# Mutating a nanobody against a Massilia acetyltransferase

The target was a putative acetyltransferase from Massilia: MTVPLQPADSRFAIERATREDQVLLFRMLQFYYFEATQWSGEDLLEDGLFESDPAGVASYCEPDGVDAAWLLKVDGHPAGVVLVELIPFEGGQIRELADLFVMPKYRGLGLAEAATRKIVPGHEGPWLVSVFRKDERALRYWQGAFARLPFRSVQPGPHHALFHQFIINGDVPD

The starting nanobody, numbered sequentially along its chain, was: QVQLQESGGGLVQAGGSLRLSCAASGSFSRHAIMGWYRQAPGKQREFVAISKHLFTLLAGSVKGRFTISRDNAKNTVYLQMNSLEPEDTAVYYCNVIYVDDDYWGQGTQVTVSA

A model of the two together, with the target as the first chain:
Amino acid sequence: MTVPLQPADSRFAIERATREDQVLLFRMLQFYYFEATQWSGEDLLEDGLFESDPAGVASYCEPDGVDAAWLLKVDGHPAGVVLVELIPFEGGQIRELADLFVMPKYRGLGLAEAATRKIVPGHEGPWLVSVFRKDERALRYWQGAFARLPFRSVQPGPHHALFHQFIINGDVPD
Amino acid sequence: QVQLQESGGGLVQAGGSLRLSCAASGSFSRHAIMGWYRQAPGKQREFVAISKHLFTLLAGSVKGRFTISRDNAKNTVYLQMNSLEPEDTAVYYCNVIYVDDDYWGQGTQVTVSA
Repeated sequence: MTVPLQPADSRFAIERATREDQVLLFRMLQFYYFEATQWSGEDLLEDGLFESDPAGVASYCEPDGVDAAWLLKVDGHPAGVVLVELIPFEGGQIRELADLFVMPKYRGLGLAEAATRKIVPGHEGPWLVSVFRKDERALRYWQGAFARLPFRSVQPGPHHALFHQFIINGDVPD
Repeated sequence: QVQLQESGGGLVQAGGSLRLSCAASGSFSRHAIMGWYRQAPGKQREFVAISKHLFTLLAGSVKGRFTISRDNAKNTVYLQMNSLEPEDTAVYYCNVIYVDDDYWGQGTQVTVSA
């Protein structure tokens, strides 16, 4: 039996994490850290976790916090995470899509792009995307997303030796 | 404006350990990337380690021997250097990286004798 012609995004839930989600967020991020060891150099600790305290993600779960996390689900199952941070830029601040992770089982469904579209609504900006140069999978994702999603603009961000940096919708006049 | 103060350098015999500290002050974001670079005599400054967000990234030459850690409450980054080799002799610089700005400390000398 096939599931033809239904939009894949009808299966998706993309929602802000709340305080009740802190443990889930922490555990989802362990899978991301595991996958990242291919380039990061991080070692697993003796307790079976990467160097990450559950309290370290609490700020992303605060309803009035400057940081946010988004939980991605497919058919009700946890499937991914997006982290958003507010960071200094050009004498002010810029929002960063700091991390985007989808469990391998749920890749190829358009979930990451659906999440990006919801989190960066319309033509709002500017947003920063900063990708470690060694993270080739993440770079391939963003290059595809920049080609397919209806951003007003995508410009190179400032050069850095460790990162590819991109500014989304950053061409609004002063 | 970020100001950086490094400490913990010195002379150590091969196989020994040192711990470097770098405290950041001024206008500082907890999401700033903090890290360490080093410059040996006659060489270009090279990457050692950074702490970004929930990740660390270590240079291949120091994996398994160095550990970077961060105390966001004190705006301080640490470099624990174990199993030191003479090739680790360098001035070690603390670095804070923002999107469009890098800030550097004055450097602290680490000398590893054979």

None of these binders was made or tested; all structures and binding effects are predictions.

## F55A+I97T+D100Y

Binder F55 lay against the target's helical Y32, Y33 and A36, and I97 against H160. Binder D100 touched target F89 and hydrogen-bonded to the E90 backbone, despite the nearby like charge. With F55A+I97T+D100Y, predicted binding worsened greatly, and the starting design remained the template. No reliable pose emerged; losing the phenylalanine ring was one possible cause.

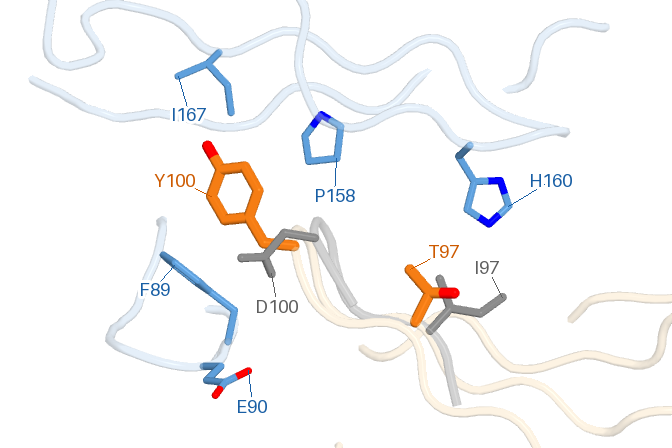
D100Y and I97T near target F89, E90 and H160, with old side chains gray, new ones orange and target residues blue. The close-ups each come from a single predicted structure, whose polar contacts are dashed; the text counts only contacts that most of the models share.

## T56N+L58Y

In CDR2, T56 hydrogen-bonded to target E42, while L58 only grazed target S40 and G41. The T56N+L58Y variant was predicted to bind better and became the template. N56 still bonded to E42, and Y58 lay along G41 and E42 with a backbone-to-backbone hydrogen bond to S40. Fuller coverage of this loop perhaps outweighed binder H53 losing target Y60 and L83.

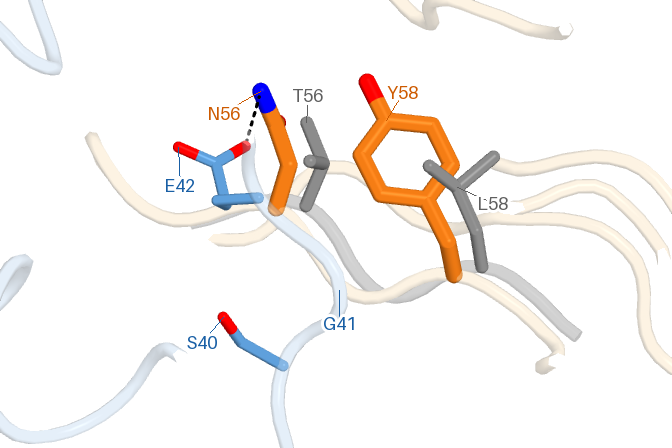
L58Y and T56N beside target S40, G41 and E42.

## H53I+L54K+L57M

Binder H53 hydrogen-bonded to target E85, L54 met target Y33, and L57 sat among target W39, S40, F132 and L162. The computed change for H53I+L54K+L57M was a large decrease in binding. The pose was unreliable, though lysine may have suited the aromatic surroundings poorly.

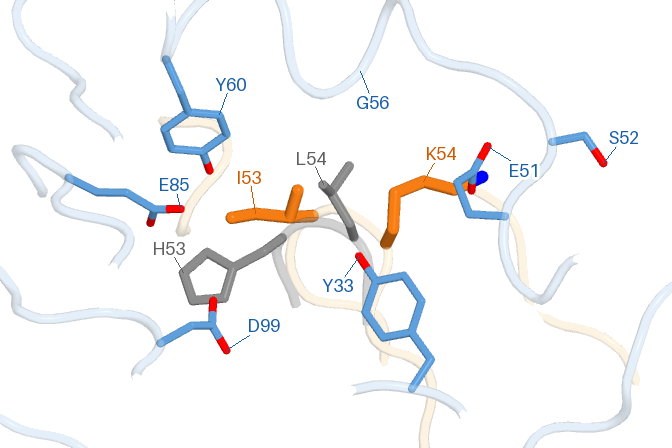
L54K and H53I laid onto the template's pose near target Y33, Y60 and E85.

## I33D+L54N+F55D

Binder I33 touched target F163, L54 touched Y33, and F55 reached target Y33, A36, W39 and F132. I33D+L54N+F55D was predicted to disfavor complex formation strongly. The complex could not be placed with confidence, but burying two carboxylates and an amide against these rings would presumably be costly.

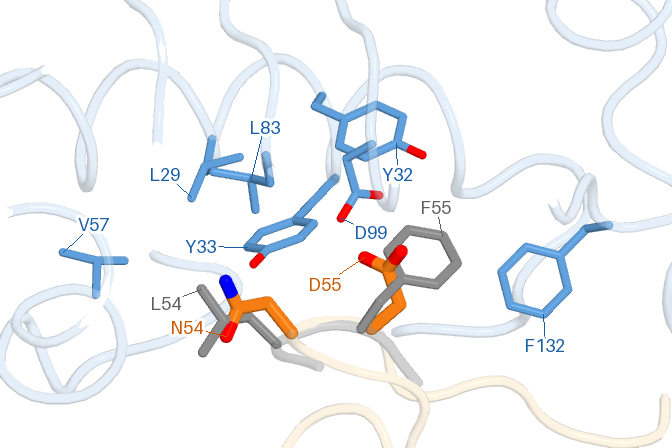
F55D and L54N laid onto the template's pose near target Y32, Y33 and F132.

## H31F+I97T

In CDR1, H31 hydrogen-bonded to target D67 and touched E85 and I87; in CDR3, I97 met target H160. Grafting H31F+I97T onto the template loosened its modelled grip. Both new residues kept those neighbors, but phenylalanine could not bond to D67. That may have contributed, as may binder I50 and K52 losing target F132.

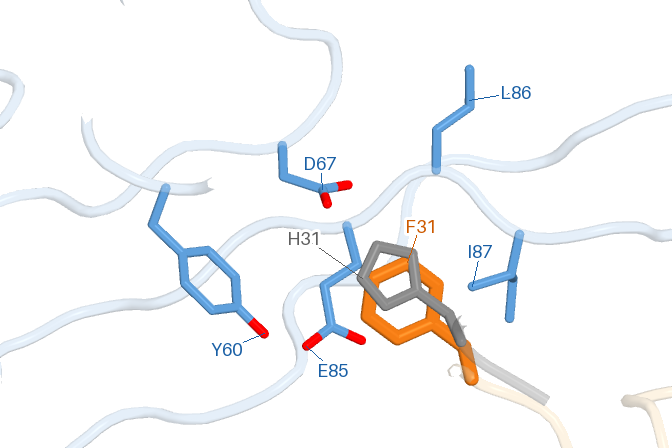
H31F beside target D67, E85 and I87.

## L57I+I97N

Binder L57 contacted target W39, S40, F132 and L162, and binder I97 rested on H160. With L57I+I97N, predicted binding improved, and this design became the template. I57 kept all but L162, N97 still met H160, and binder I50 and K52 again lost F132. The contacts did not explain the gain.

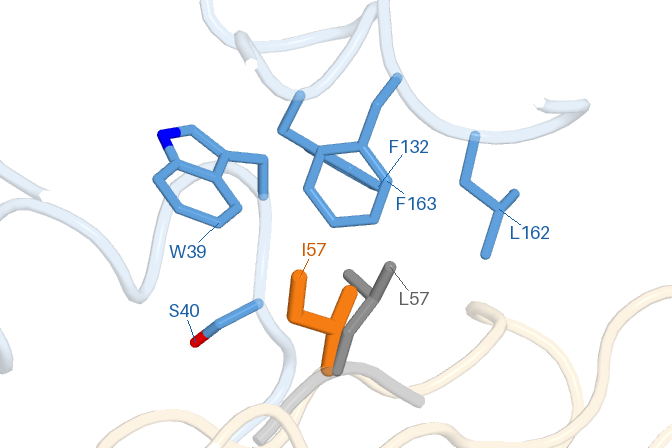
L57I among target W39, S40, F132 and L162.

## R30K+H31F+Y98L

Binder R30 hydrogen-bonded to target S59 and formed a salt bridge with D67. Binder H31 bonded to target D67 and E85, and Y98 leaned on target P88. The R30K+H31F+Y98L variant was expected to bind about equally and was not kept. K30 and L98 only brushed their partners, and F31 lost the hydrogen bonds. A regained bond from binder H53 to target Y60 possibly compensated.

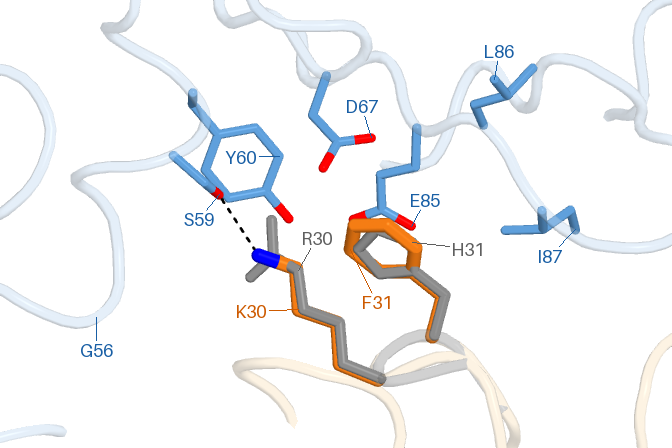
H31F and R30K near target S59, D67 and E85.

## H31L+N56R

Binder H31 hydrogen-bonded to target D67 and E85, and binder N56 to E42. For H31L+N56R, the computed effect was a decrease in binding. R56 formed salt bridges with target E42 and E51 and bonded to the F50 backbone, while L31 merely touched E85 and I87. The new charge pairs apparently did not offset the polar contacts lost at 31.

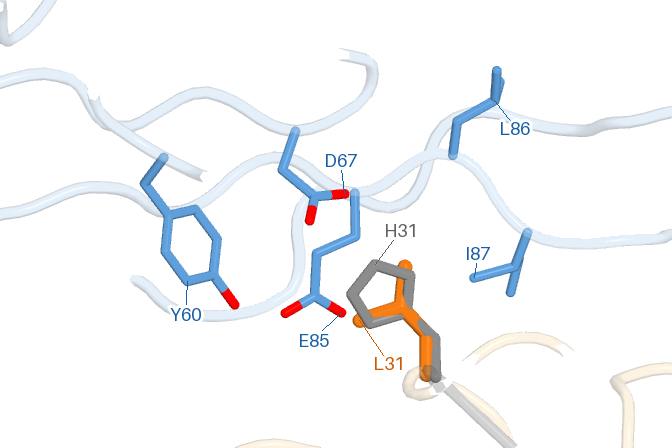
H31L beside target D67, E85 and I87.

## R30N+L54D+Y98T

Binder R30 held target S59 and D67, L54 sat among target Y33, V57 and Y60, and Y98 met target P88. R30N+L54D+Y98T was predicted to disfavor the complex. N30 and T98 made no lasting contact, D54 kept only Y33, and binder H31 lost its hydrogen bonds. Any of these losses could have mattered.

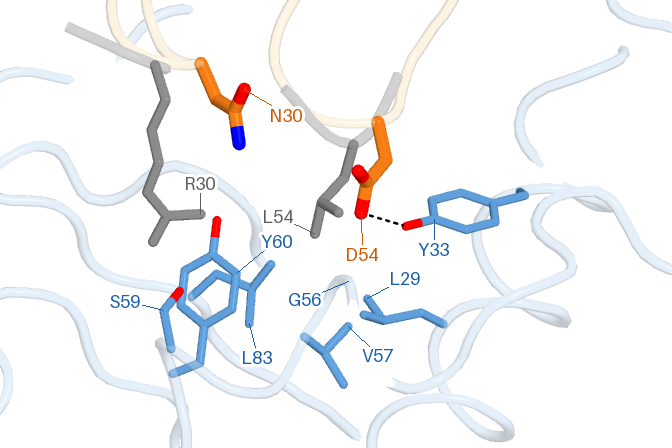
L54D and R30N near target Y33, V57, S59 and Y60.

## H31N+H53S+F55M

Binder H31 bonded to target D67 and E85, while H53 now bonded to the target's G56 backbone and touched Y60. Binder F55 covered target Y32, Y33, A36 and W39. Adding H31N+H53S+F55M tightened the modelled grip and gave the next template. N31 bonded to D67 and the target's L86 backbone, S53 bonded to E85, and M55 covered the same helical face. Smaller hydrogen-bond donors may have fitted the acidic patch better, though no mutation was tried alone.

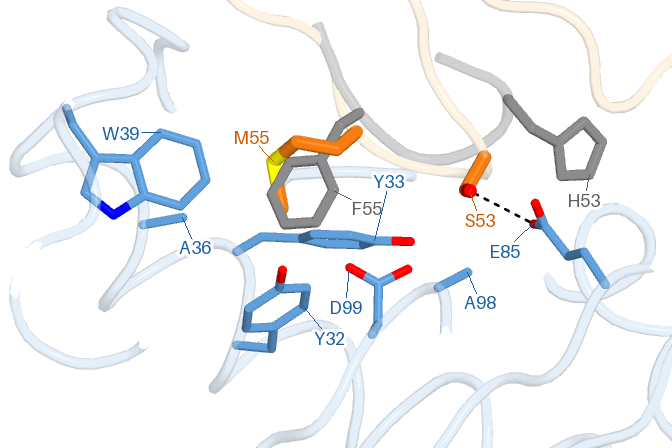
F55M and H53S near target Y32, Y33, W39 and E85.

## I50L+I57N

Binder I50 rested on target L162 and F163, and I57 on target W39, S40 and F132. With I50L+I57N, predicted binding fell sharply. L50 kept both partners, whereas N57 lost W39. An amide in that aromatic niche seemed the likelier problem, although the altered branching at 50 could also have counted.

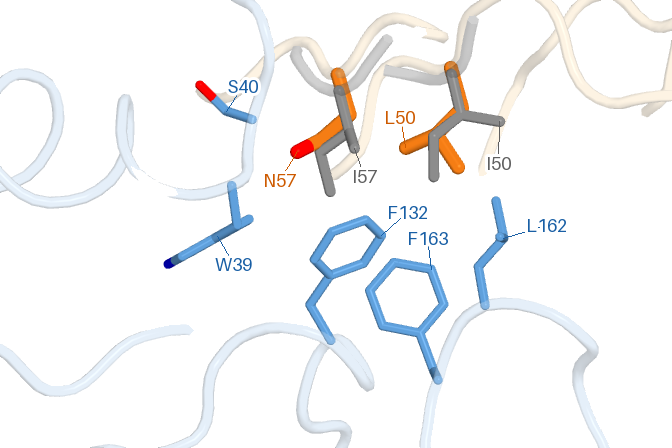
I57N and I50L among target W39, F132, L162 and F163.

## R30S+Y58R+N97L

Binder R30 engaged target S59 and D67, Y58 lined the target's S40–E42 loop, and N97 by now only skimmed target H160. The R30S+Y58R+N97L variant was predicted to bind worse. R58 gained salt bridges to target E42 and D43, and L97 settled against H160. However, S30 had no stable partner and binder N56 lost its bond to E42, which perhaps cost more.

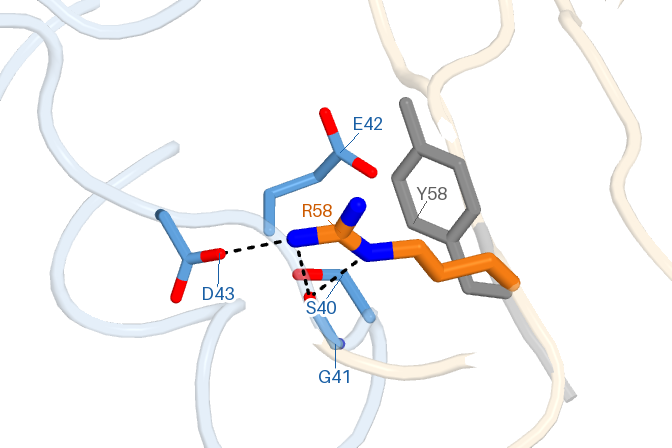
Y58R beside target S40, G41, E42 and D43.

## V99L+D100E

In CDR3, V99 touched target F89, L128 and P158, while D100 met F89, P158 and the target's E90 backbone. V99L+D100E left predicted complex formation essentially unaffected, so the template stayed. L99 kept the same partners. E100 gave up the E90 backbone bond, but binder D101 took it over, suggesting an adaptable loop.

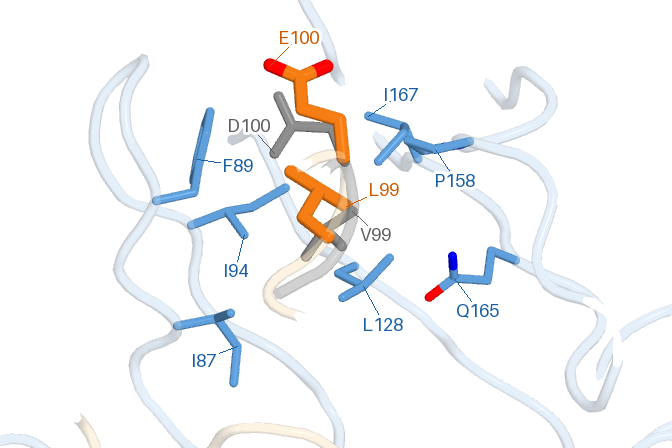
V99L and D100E near target F89, L128 and P158.

## L54D+Y58W

Binder L54 lay against target Y60, and Y58 along target S40, G41 and E42. Putting L54D+Y58W on the template greatly loosened its computed grip. W58 reproduced the tyrosine's contacts. D54 left Y60 and hydrogen-bonded to target Y33, but sat close to target D99, so charge repulsion and lost hydrophobic contact were plausible causes.

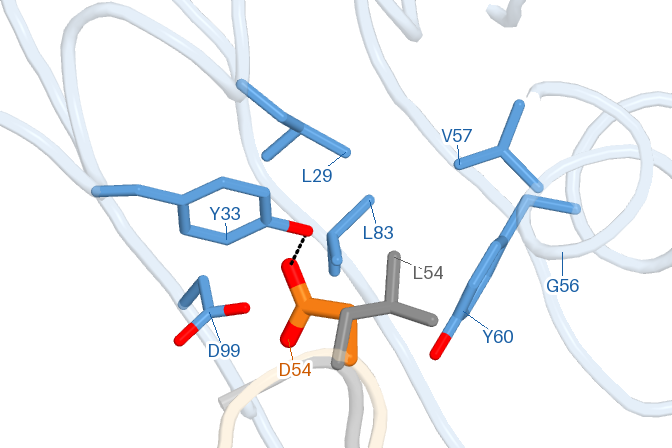
L54D among target Y33, Y60 and D99.

## I50E+N97Q

Binder I50 contacted target L162 and F163, while N97 hardly reached target H160. The predicted change for I50E+N97Q was a steep drop in binding. Q97 remained marginal, but E50 and binder I33 both lost F163, and binder I57 lost target W39. A carboxylate probably disrupted this hydrophobic patch.

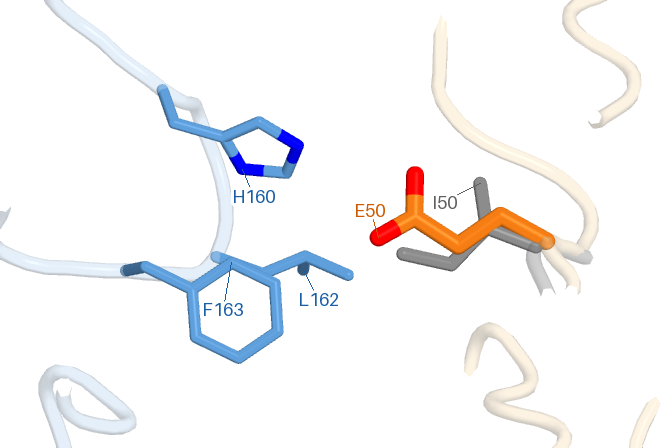
I50E beside target H160, L162 and F163.

## I50K+K52R+N56D

Binder I50 touched target L162 and F163, K52 formed a salt bridge with target E96, and N56 bonded to target E42. I50K+K52R+N56D was predicted to disfavor the complex heavily. Without a dependable pose the cause stayed open, but lysine at a hydrophobic patch and aspartate facing E42 were both suspect.

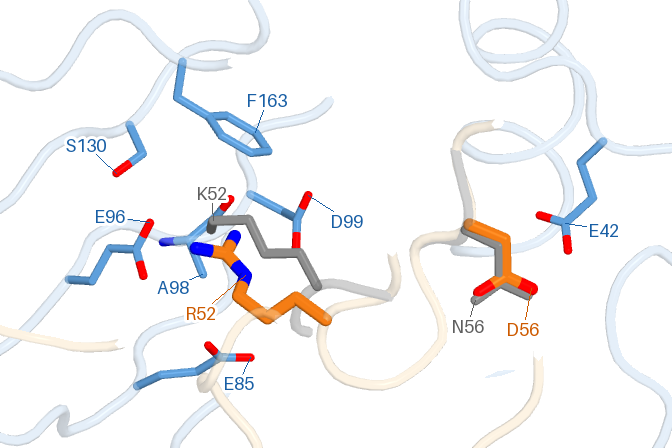
K52R and N56D laid onto the template's pose near target E42, E96 and F163.

## What the target wants from a binder

The best design carried H31N+H53S+F55M+T56N+L57I+L58Y+I97N. It had a confidently modelled interface and was predicted to bind far better than the start.

Its sequence was: QVQLQESGGGLVQAGGSLRLSCAASGSFSRNAIMGWYRQAPGKQREFVAISKSLMNIYAGSVKGRFTISRDNAKNTVYLQMNSLEPEDTAVYYCNVNYVDDDYWGQGTQVTVSA

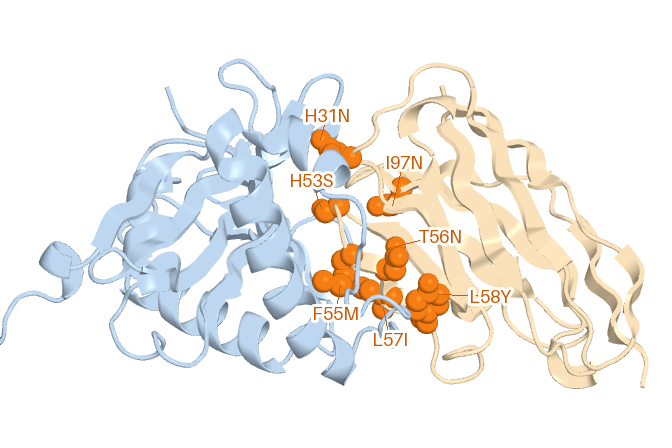
The final complex, with the target pale blue, the binder pale orange and side chains differing from the start as orange spheres.

The predictions favored a hydrophobic core built mainly from CDR2. Binder I33, F47 and I50 covered the target's L162–F163 patch, L54 met target Y60, M55 lay on the target's Y32–W39 helix, and I57 reached target W39 and F132.

Around that core they favored hydrogen-bonding side chains facing the target's acids: binder R30 and N31 at D67, S53 at E85, K52 at E96 and N56 at E42, with aromatic Y58 alongside. CDR3 seemed more tolerant, accepting leucine at 99 together with glutamate at 100 against target F89 and P158.

The main thing to avoid was a charged or strongly polar residue at binder 50, 54, 55 or 57. Every such design was predicted to bind worse, though each carried other mutations. Nor did the predictions favor gaining salt bridges at 56 or 58 while giving up CDR1's bonds to target D67.